# A nanobody against a DUF4351 domain-containing protein

The target is a DUF4351 domain-containing protein from Pirellulaceae. All structures and binding outcomes here are computational estimates, and none has been measured.

Target sequence: MFTEAVGVLEMIARNPNEKRFYDARLKMQRDEQARLDAAEAIGEARGQAIGEARGKAIGEERGALIGRVEILQSLVGDVQHSFDQLRALSTEELAEVEVLLQQRLRDRD

Starting nanobody: DVQLQASGGGSVQAGGSLRLSCVASQNISDFVRIGWYRQVPGSQRERVALIILDVERYAGSVEGRFTISRDNAKNSIYLQMNNLKPEDSAVYYCRASFGRDYWGQGTQVTVSS

Backbone model:
């Protein structure tokens, strides 16, 4: 099935003004600059991939931290902060909540 | 559309105490961060005391002297300030945050030596 190709075409067709600007740029590429345009496109795709990988790694660290806090809340049992509230904290703030919950768990035992 | 109303500022001698209050227009239990900041003219607003969910944080310069608390039933946040020093003189602002930040109008604290 051509789902991936359809998705890309839908993004382009979704914004007619971007298509017009894209078409105008293609017209300007009729001279000897076509090879430079291809190299630029490769560089842009590579830069996007690096940014996506970095964002994924940061998200996994935060996700693991949120998961640990959720488990600790369950074990302590006093107050259950919602996922939306935990998600709104920075990584440093989440780590502080984790330390507090670990201390509460030790003090109850 | 959350409104915060700060009060309790005033003039006091060094060594004295003040209690700041901040009343919110909605339930403060809905916020992730609630607390107090202060600002001296010409300086950046600095964090004084926060409650981040249940975690209390204090600036090192006020730890042991200031106590943050809240009363969810009254939609209020408090800052008990004991053993005040001239360097504590500032405009104090309350803050509440969950995605968006909401700030009180500030209340002036002046500590004379």
């Amino acid at each position: 099935m051509f789902t991936e190709a359809v998705g890309v075409l839908e993004m382009i067709a979704r914004n007619p003004n971007e298509k017009r600007f894209y078409d105008a740029r293609l017209k300007m590429q009729r001279d000897e600059q076509a090879r430079l345009d291809a190299a630029e496109a490769i560089g842009e795709a590579r830069g996007q991939a690096i940014g996506e990988a970095r964002g994924k790694a940061i998200g996994e660290e935060r996700g693991a931290l949120i998961g640990r806090v959720e488990i600790l809340q369950s074990l302590v049992g006093d107050v259950q902060h919602s996922f939306d509230q935990l998600r709104a904290l920075s990584t440093e703030e989440l780590a502080e909540v984790e330390v507090l919950l670990q201390q509460r768990l030790r003090d109850r035992d | 559309d959350v409104q915060l109303q700060a009060s309790g500022g005033g003039s006091v001698q060094a060594g004295g105490s003040l209690r700041l209050s901040c009343v919110a227009s909605q339930n403060i239990s809905d916020f992730v961060r609630i607390g107090w900041y202060r600002q001296v003219p010409g300086s950046q607003r600095e964090r004084v005391a926060l409650i981040i969910l249940d975690v209390e944080r204090y600036a090192g310069s006020v730890e042991g002297r200031f106590t943050i608390s809240r009363d969810n039933a009254k939609n209020s946040i408090y800052l008990q300030m004991n053993n005040l020093k001239p360097e504590d003189s500032a405009v104090y602002y309350c803050r509440a945050s969950f995605g968006r930040d909401y700030w009180g109008q500030g209340t002036q604290v002046t500590v004379s030596s």

Residues are numbered sequentially along each chain, without an antibody numbering scheme. The nanobody sits on helices and loops near the target's C-terminus. In CDR1, Val32 and Arg33 meet target Leu89, and Arg33 forms a salt bridge with target Glu93. CDR2 spans the target from His81 to Arg104, while Phe98 of CDR3 rests on target Asp84, Gln85 and Ala88.

Each variant mutates the baseline, the best nanobody so far, and is compared with it.

## Variant 1

After Val55 to Phe and Phe98 to Asn, the binder is predicted to gain affinity over the baseline. In CDR2, Val55 touches target Glu96, Val97 and Leu100; the larger ring reaches along the helix to Leu100, Leu101 and Arg104. Asn98 gives up most of the old CDR3 packing. Covering the leucines plausibly outweighs that loss, though neither mutation is tested alone. This becomes the baseline.

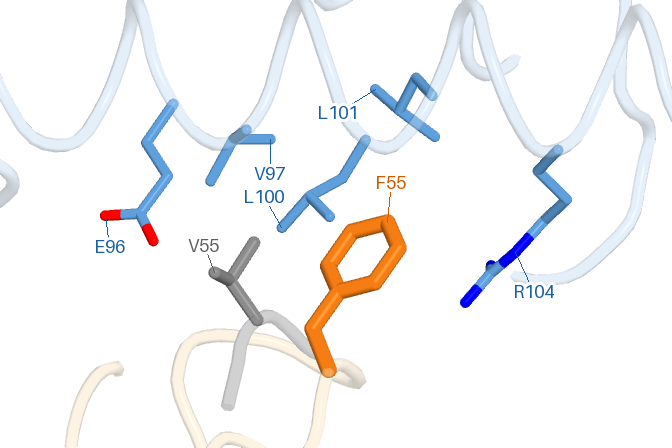
Val55 to Phe beside target Leu100, Leu101 and Arg104, with the old side chain gray, the new one orange and target residues blue. Only one of the repeated predictions is pictured each time, with dashes for its possible hydrogen bonds; the discussion ignores those that don't recur across predictions.

## Variant 2

Asp30 to Trp, Val32 to Leu, Ile52 to Tyr and Asp54 to Trp probably make a far worse binder, by prediction. No reliable pose emerges. All four side chains grow, which may crowd the fit around target Gln85 and Leu89, and Trp54 cannot keep the aspartate's salt bridge to target Arg104.

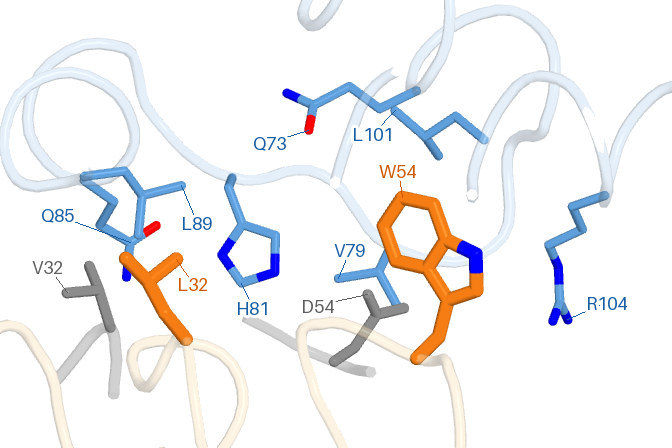
Asp54 to Trp and Val32 to Leu, with target His81, Gln85, Leu89 and Arg104.

## Variant 3

Arg33 to Leu leaves the modelled hold on the target far tighter. This CDR1 position trades its salt bridge with target Glu93 for packing against Leu89. The pose shifts: binder Val32 reaches target His81 and Leu86, and framework Arg47 pairs with target Glu96, while binder Asp54 loses its bridge to Arg104. A compact nonpolar side chain apparently allows better seating, worth more than the lost charge pairs. Leu33 is carried forward.

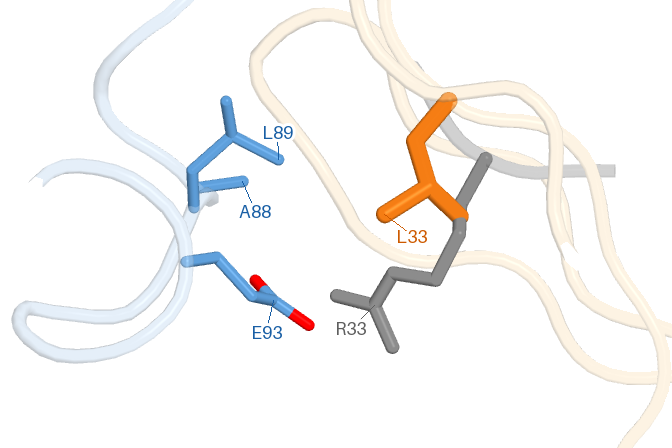
Arg33 to Leu, with target Ala88, Leu89 and Glu93.

## Variant 4

After Asp30 to Gly and Phe55 to Pro, the binder is expected to lose much of its affinity. Its placement becomes uncertain. Proline cannot match the ring's reach over target Leu100, Leu101 and Arg104, and glycine may loosen the CDR1 backbone that hydrogen-bonds to target Gln85.

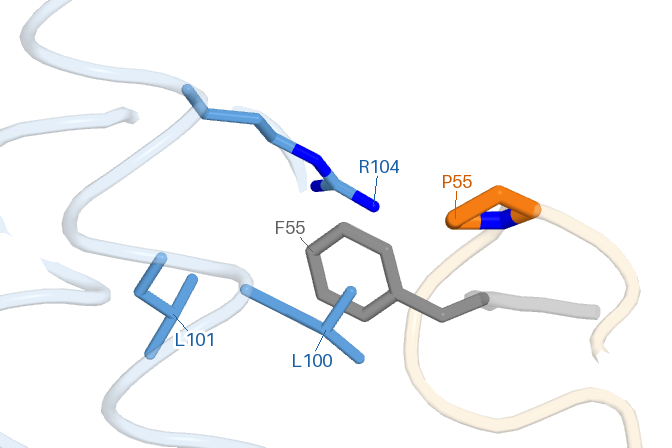
Phe55 to Pro, with target Leu100, Leu101 and Arg104.

## Variant 5

Val32 to Pro is predicted to give a worse binder. Proline keeps target Gln85 and Leu89 and adds Ala88, but loses His81 and Leu86. Binder Asn98 and Gly99 also lose their hydrogen bonds to Gln85, suggesting that a change in CDR1 can unsettle CDR3.

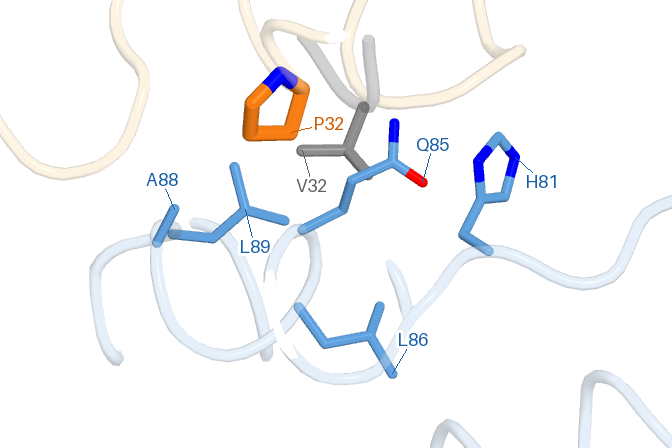
Val32 to Pro, with target His81, Gln85, Leu86 and Leu89.

## Variant 6

Asn98 to Asp with Arg100 to Gly leaves the computed hold looser. Asn98 hydrogen-bonds to target Gln85, whereas Asp98 only grazes Ala88, and the backbone bond from binder Gly99 disappears too. Aspartate lacks the amide's hydrogen-bond donor, a possible cause. Arg100 has little contact to lose, but its role is not isolated.

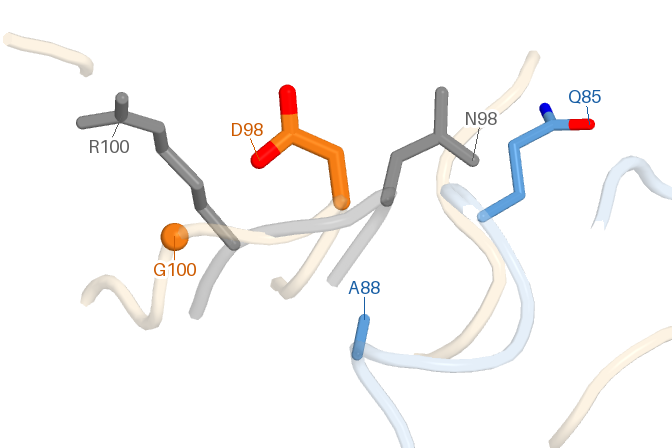
Asn98 to Asp and Arg100 to Gly, with target Gln85 and Ala88.

## Variant 7

After Asp30 to Phe, Leu33 to Ile, Leu53 to Asn and Arg95 to Glu, predicted affinity falls sharply. No dependable pose remains. Glu95 puts a negative charge where arginine pairs with target Glu93, so repulsion is plausible. Altered packing on target Leu89 and Leu86, from binder positions 33 and 53, may contribute.

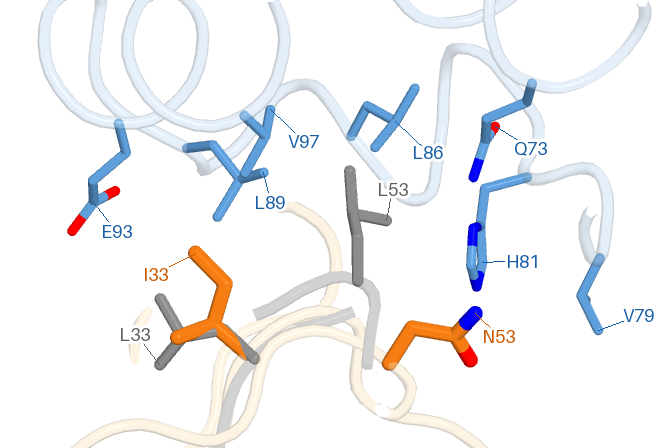
Leu53 to Asn and Leu33 to Ile, laid onto the baseline pose, with target His81, Leu86, Leu89 and Val97.

## Variant 8

Ser29 to Glu, Val32 to Pro, Phe55 to Tyr and Asn98 to Phe yield a binder modelled as worse. In a shifted pose, Tyr55 hydrogen-bonds to target Gln73 and Asp78 but leaves Leu100 and Arg104. Phe98 replaces the hydrogen bond to target Gln85 with packing, and position 29 remains out of contact. Pro32 again misses target His81 and Leu86, and could account for the decline.

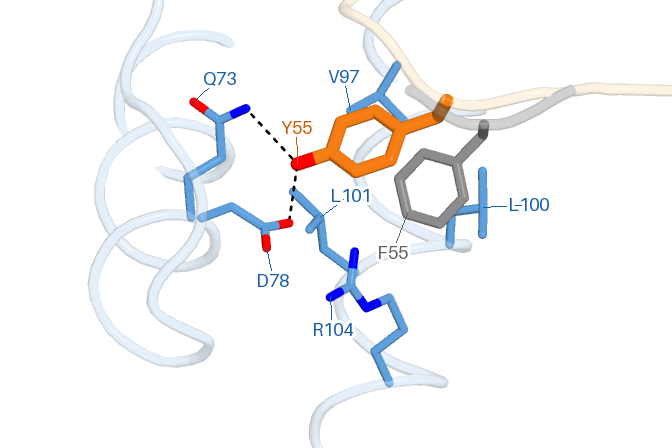
Phe55 to Tyr, with target Gln73, Asp78, Leu100 and Leu101.

## Variant 9

Val32 to Asp with Asn98 to Arg leaves the predicted hold far looser. The complex has no trustworthy pose. Aspartate brings charge to a site packed against target Leu86 and Leu89, where shedding water would be costly, and arginine may be too long to reproduce the bond to target Gln85.

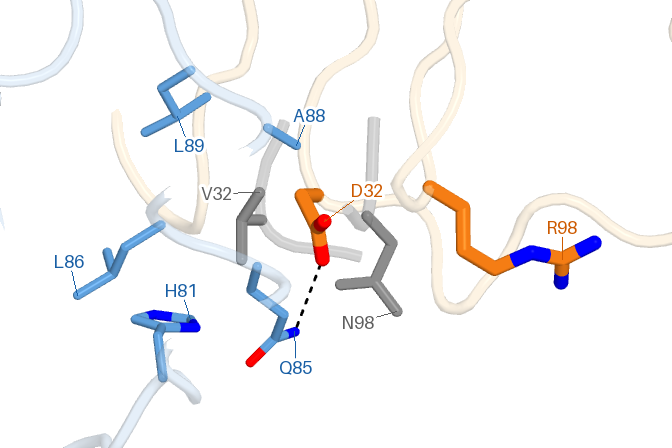
Val32 to Asp and Asn98 to Arg, with target Gln85, Leu86 and Leu89.

## Variant 10

After Asp30 to Asn, expected affinity is about level with the baseline. Both residues bond to target Gln85 through their backbone, which may explain why the charge matters little. Asp30 stays.

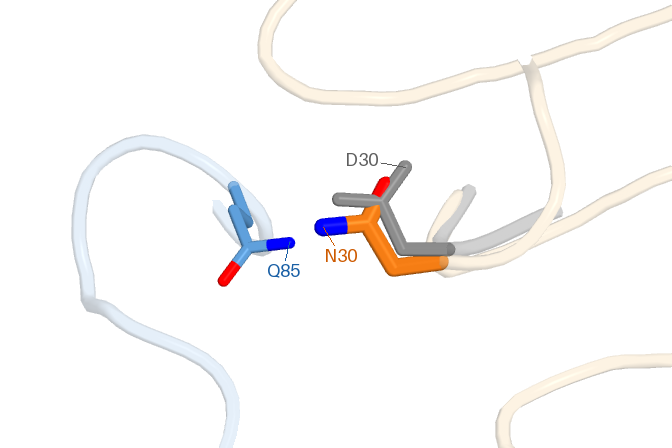
Asp30 to Asn, with target Gln85.

## Variant 11

Glu56 to Ile, Ser97 to Val, Gly99 to Tyr and Arg100 to Gly probably make a better binder, as modelled. In CDR3, Val97 packs on target Ala88, which serine only brushes. Tyr99 exchanges glycine's backbone bond with target Gln85 for packing on Asp84 and Gln85. Positions 56 and 100 make little or no contact, so the added CDR3 surface is the likeliest, though unproven, explanation. All four enter the baseline.

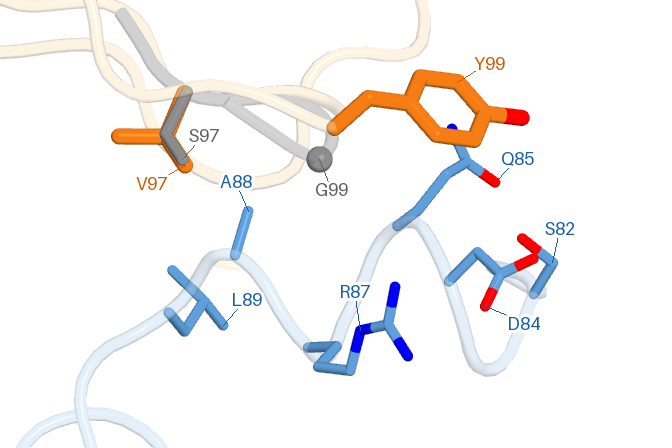
Gly99 to Tyr and Ser97 to Val, with target Asp84, Gln85 and Ala88.

## Variant 12

Leu53 to His with Asp54 to Ala leaves the computed hold about as it was. Leu53 packs on target His81, Leu86 and Val97. Histidine loses Leu86 but adds Val79, Leu101 and a hydrogen bond to Gln73, while binder Ala54 settles against Val79. The exchanges seem to balance, and the baseline stands.

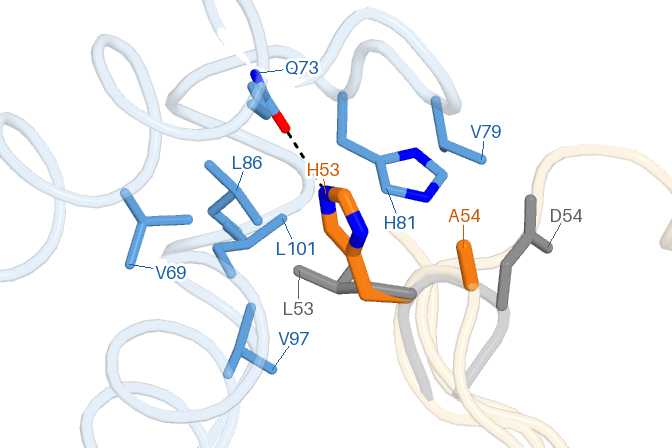
Leu53 to His and Asp54 to Ala, with target Gln73, Val79, His81 and Val97.

## Variant 13

After Tyr99 to Phe, predicted affinity is essentially unchanged. Either ring covers target Asp84 and Gln85, so the hydroxyl appears dispensable. Tyr99 is retained.

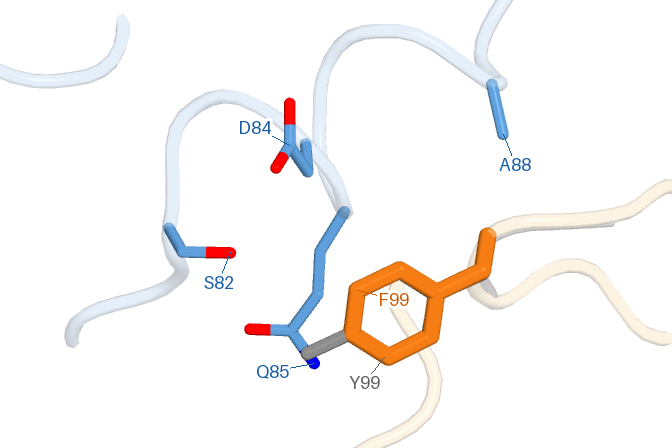
Tyr99 to Phe, with target Asp84 and Gln85.

## Variant 14

Leu53 to Gln is predicted to be a neutral change. The amide hydrogen-bonds to target Gln73 and His81, perhaps offsetting lost packing on Leu86. Binder Asp54 regains its bridge to target Arg104 but also approaches the like-charged Asp78. The baseline is kept.

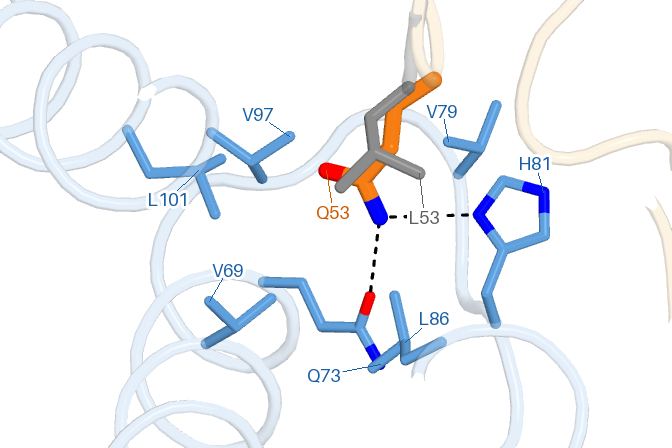
Leu53 to Gln, with target Gln73, His81, Leu86 and Val97.

## Variant 15

Leu53 to Phe leaves the modelled hold much the same. The ring keeps the leucine's partners and adds target Gln73 and Val79. The contacts do not explain why this brings no gain, and the mutation is not adopted.

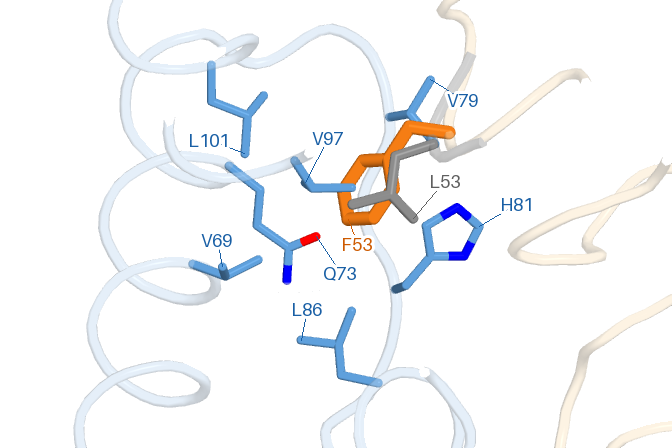
Leu53 to Phe, with target Gln73, Val79, His81, Leu86 and Val97.

## Variant 16

After Leu53 to Ser, the binder is expected to roughly match the baseline's affinity. Serine loses target His81 and Leu86, keeps Val97 and hydrogen-bonds to Gln73. This partly polar site seems to accept small and large side chains alike. Leu53 remains.

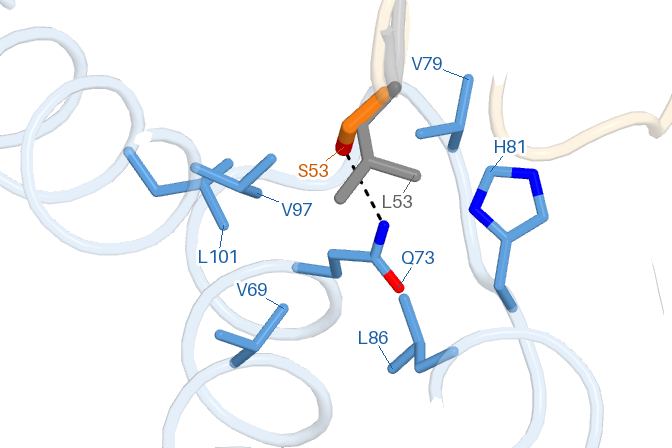
Leu53 to Ser, with target Gln73, His81, Leu86 and Val97.

## Variant 17

Phe31 to Arg, Leu53 to Lys, Phe55 to Ile and Val97 to Ile give a far worse binder in the prediction. No convincing pose is found. Positions 31 and 53 bring positive charges near target His81, the ring on target Leu100 and Leu101 is removed, and more bulk faces target Ala88. Any of these could contribute.

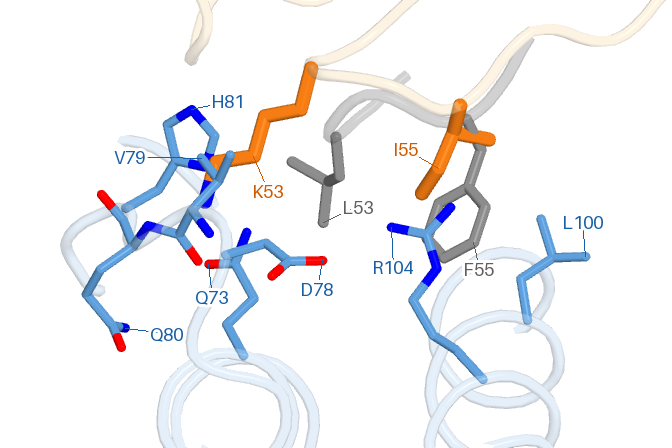
Phe55 to Ile and Leu53 to Lys, laid onto the baseline pose, with target His81, Leu100 and Arg104.

## Variant 18

Arg57 to Ile, Arg95 to Thr, Tyr99 to Glu and Gly100 to Tyr leave the predicted hold far looser. The pose is unresolved. The arginines' salt bridges to target Glu96 and Glu93 can no longer form, and Glu99 replaces a ring with negative charge beside target Asp84. Poorer charge matching is a reasonable inference.

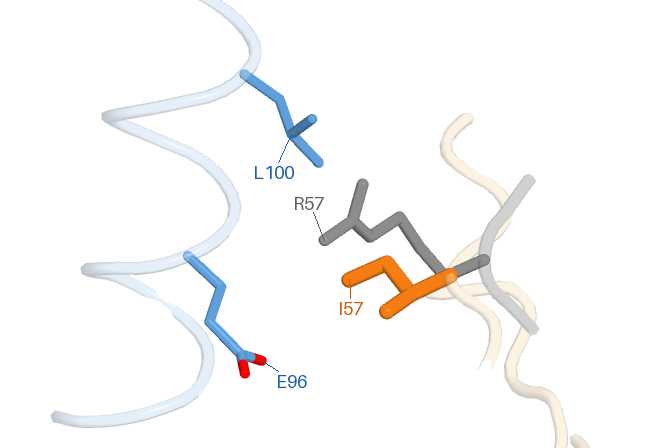
Arg57 to Ile, with target Glu96 and Leu100.

## What the target wants

The best design is variant 11, which combines its mutations with those of variants 1 and 3. It is predicted to bind far better than the start, through a confidently modelled interface.

Final nanobody: DVQLQASGGGSVQAGGSLRLSCVASQNISDFVLIGWYRQVPGSQRERVALIILDFIRYAGSVEGRFTISRDNAKNSIYLQMNNLKPEDSAVYYCRAVNYGDYWGQGTQVTVSS

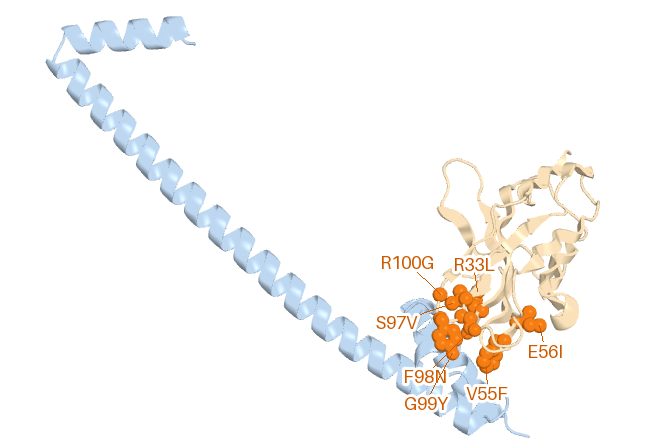
The final complex, with the target pale blue, the binder pale orange and side chains that differ from the start as orange spheres.

The predictions favor compact nonpolar side chains around target Leu89, supplied by binder Val32, Leu33 and Ile52, with Leu33 the clearest single gain. The best design also lays Phe55 over target Leu100 and Leu101. Its CDR3 offers valine to target Ala88, Asn98 as a hydrogen-bond partner for target Gln85, and a ring at 99, where Tyr and Phe serve equally. Binder Arg47 and Arg57 answer target Glu96, and Arg95 answers Glu93. Position 53 tolerates varied uncharged residues, and position 30 takes Asp or Asn.

The predictions disfavor proline at 32 and arginine at 33. On weaker evidence from combined mutations, they also argue against charge at 32 or 98, acids facing the target's acids, losing the ring at 55 or the arginines at 57 and 95, and enlarging several interface residues at once.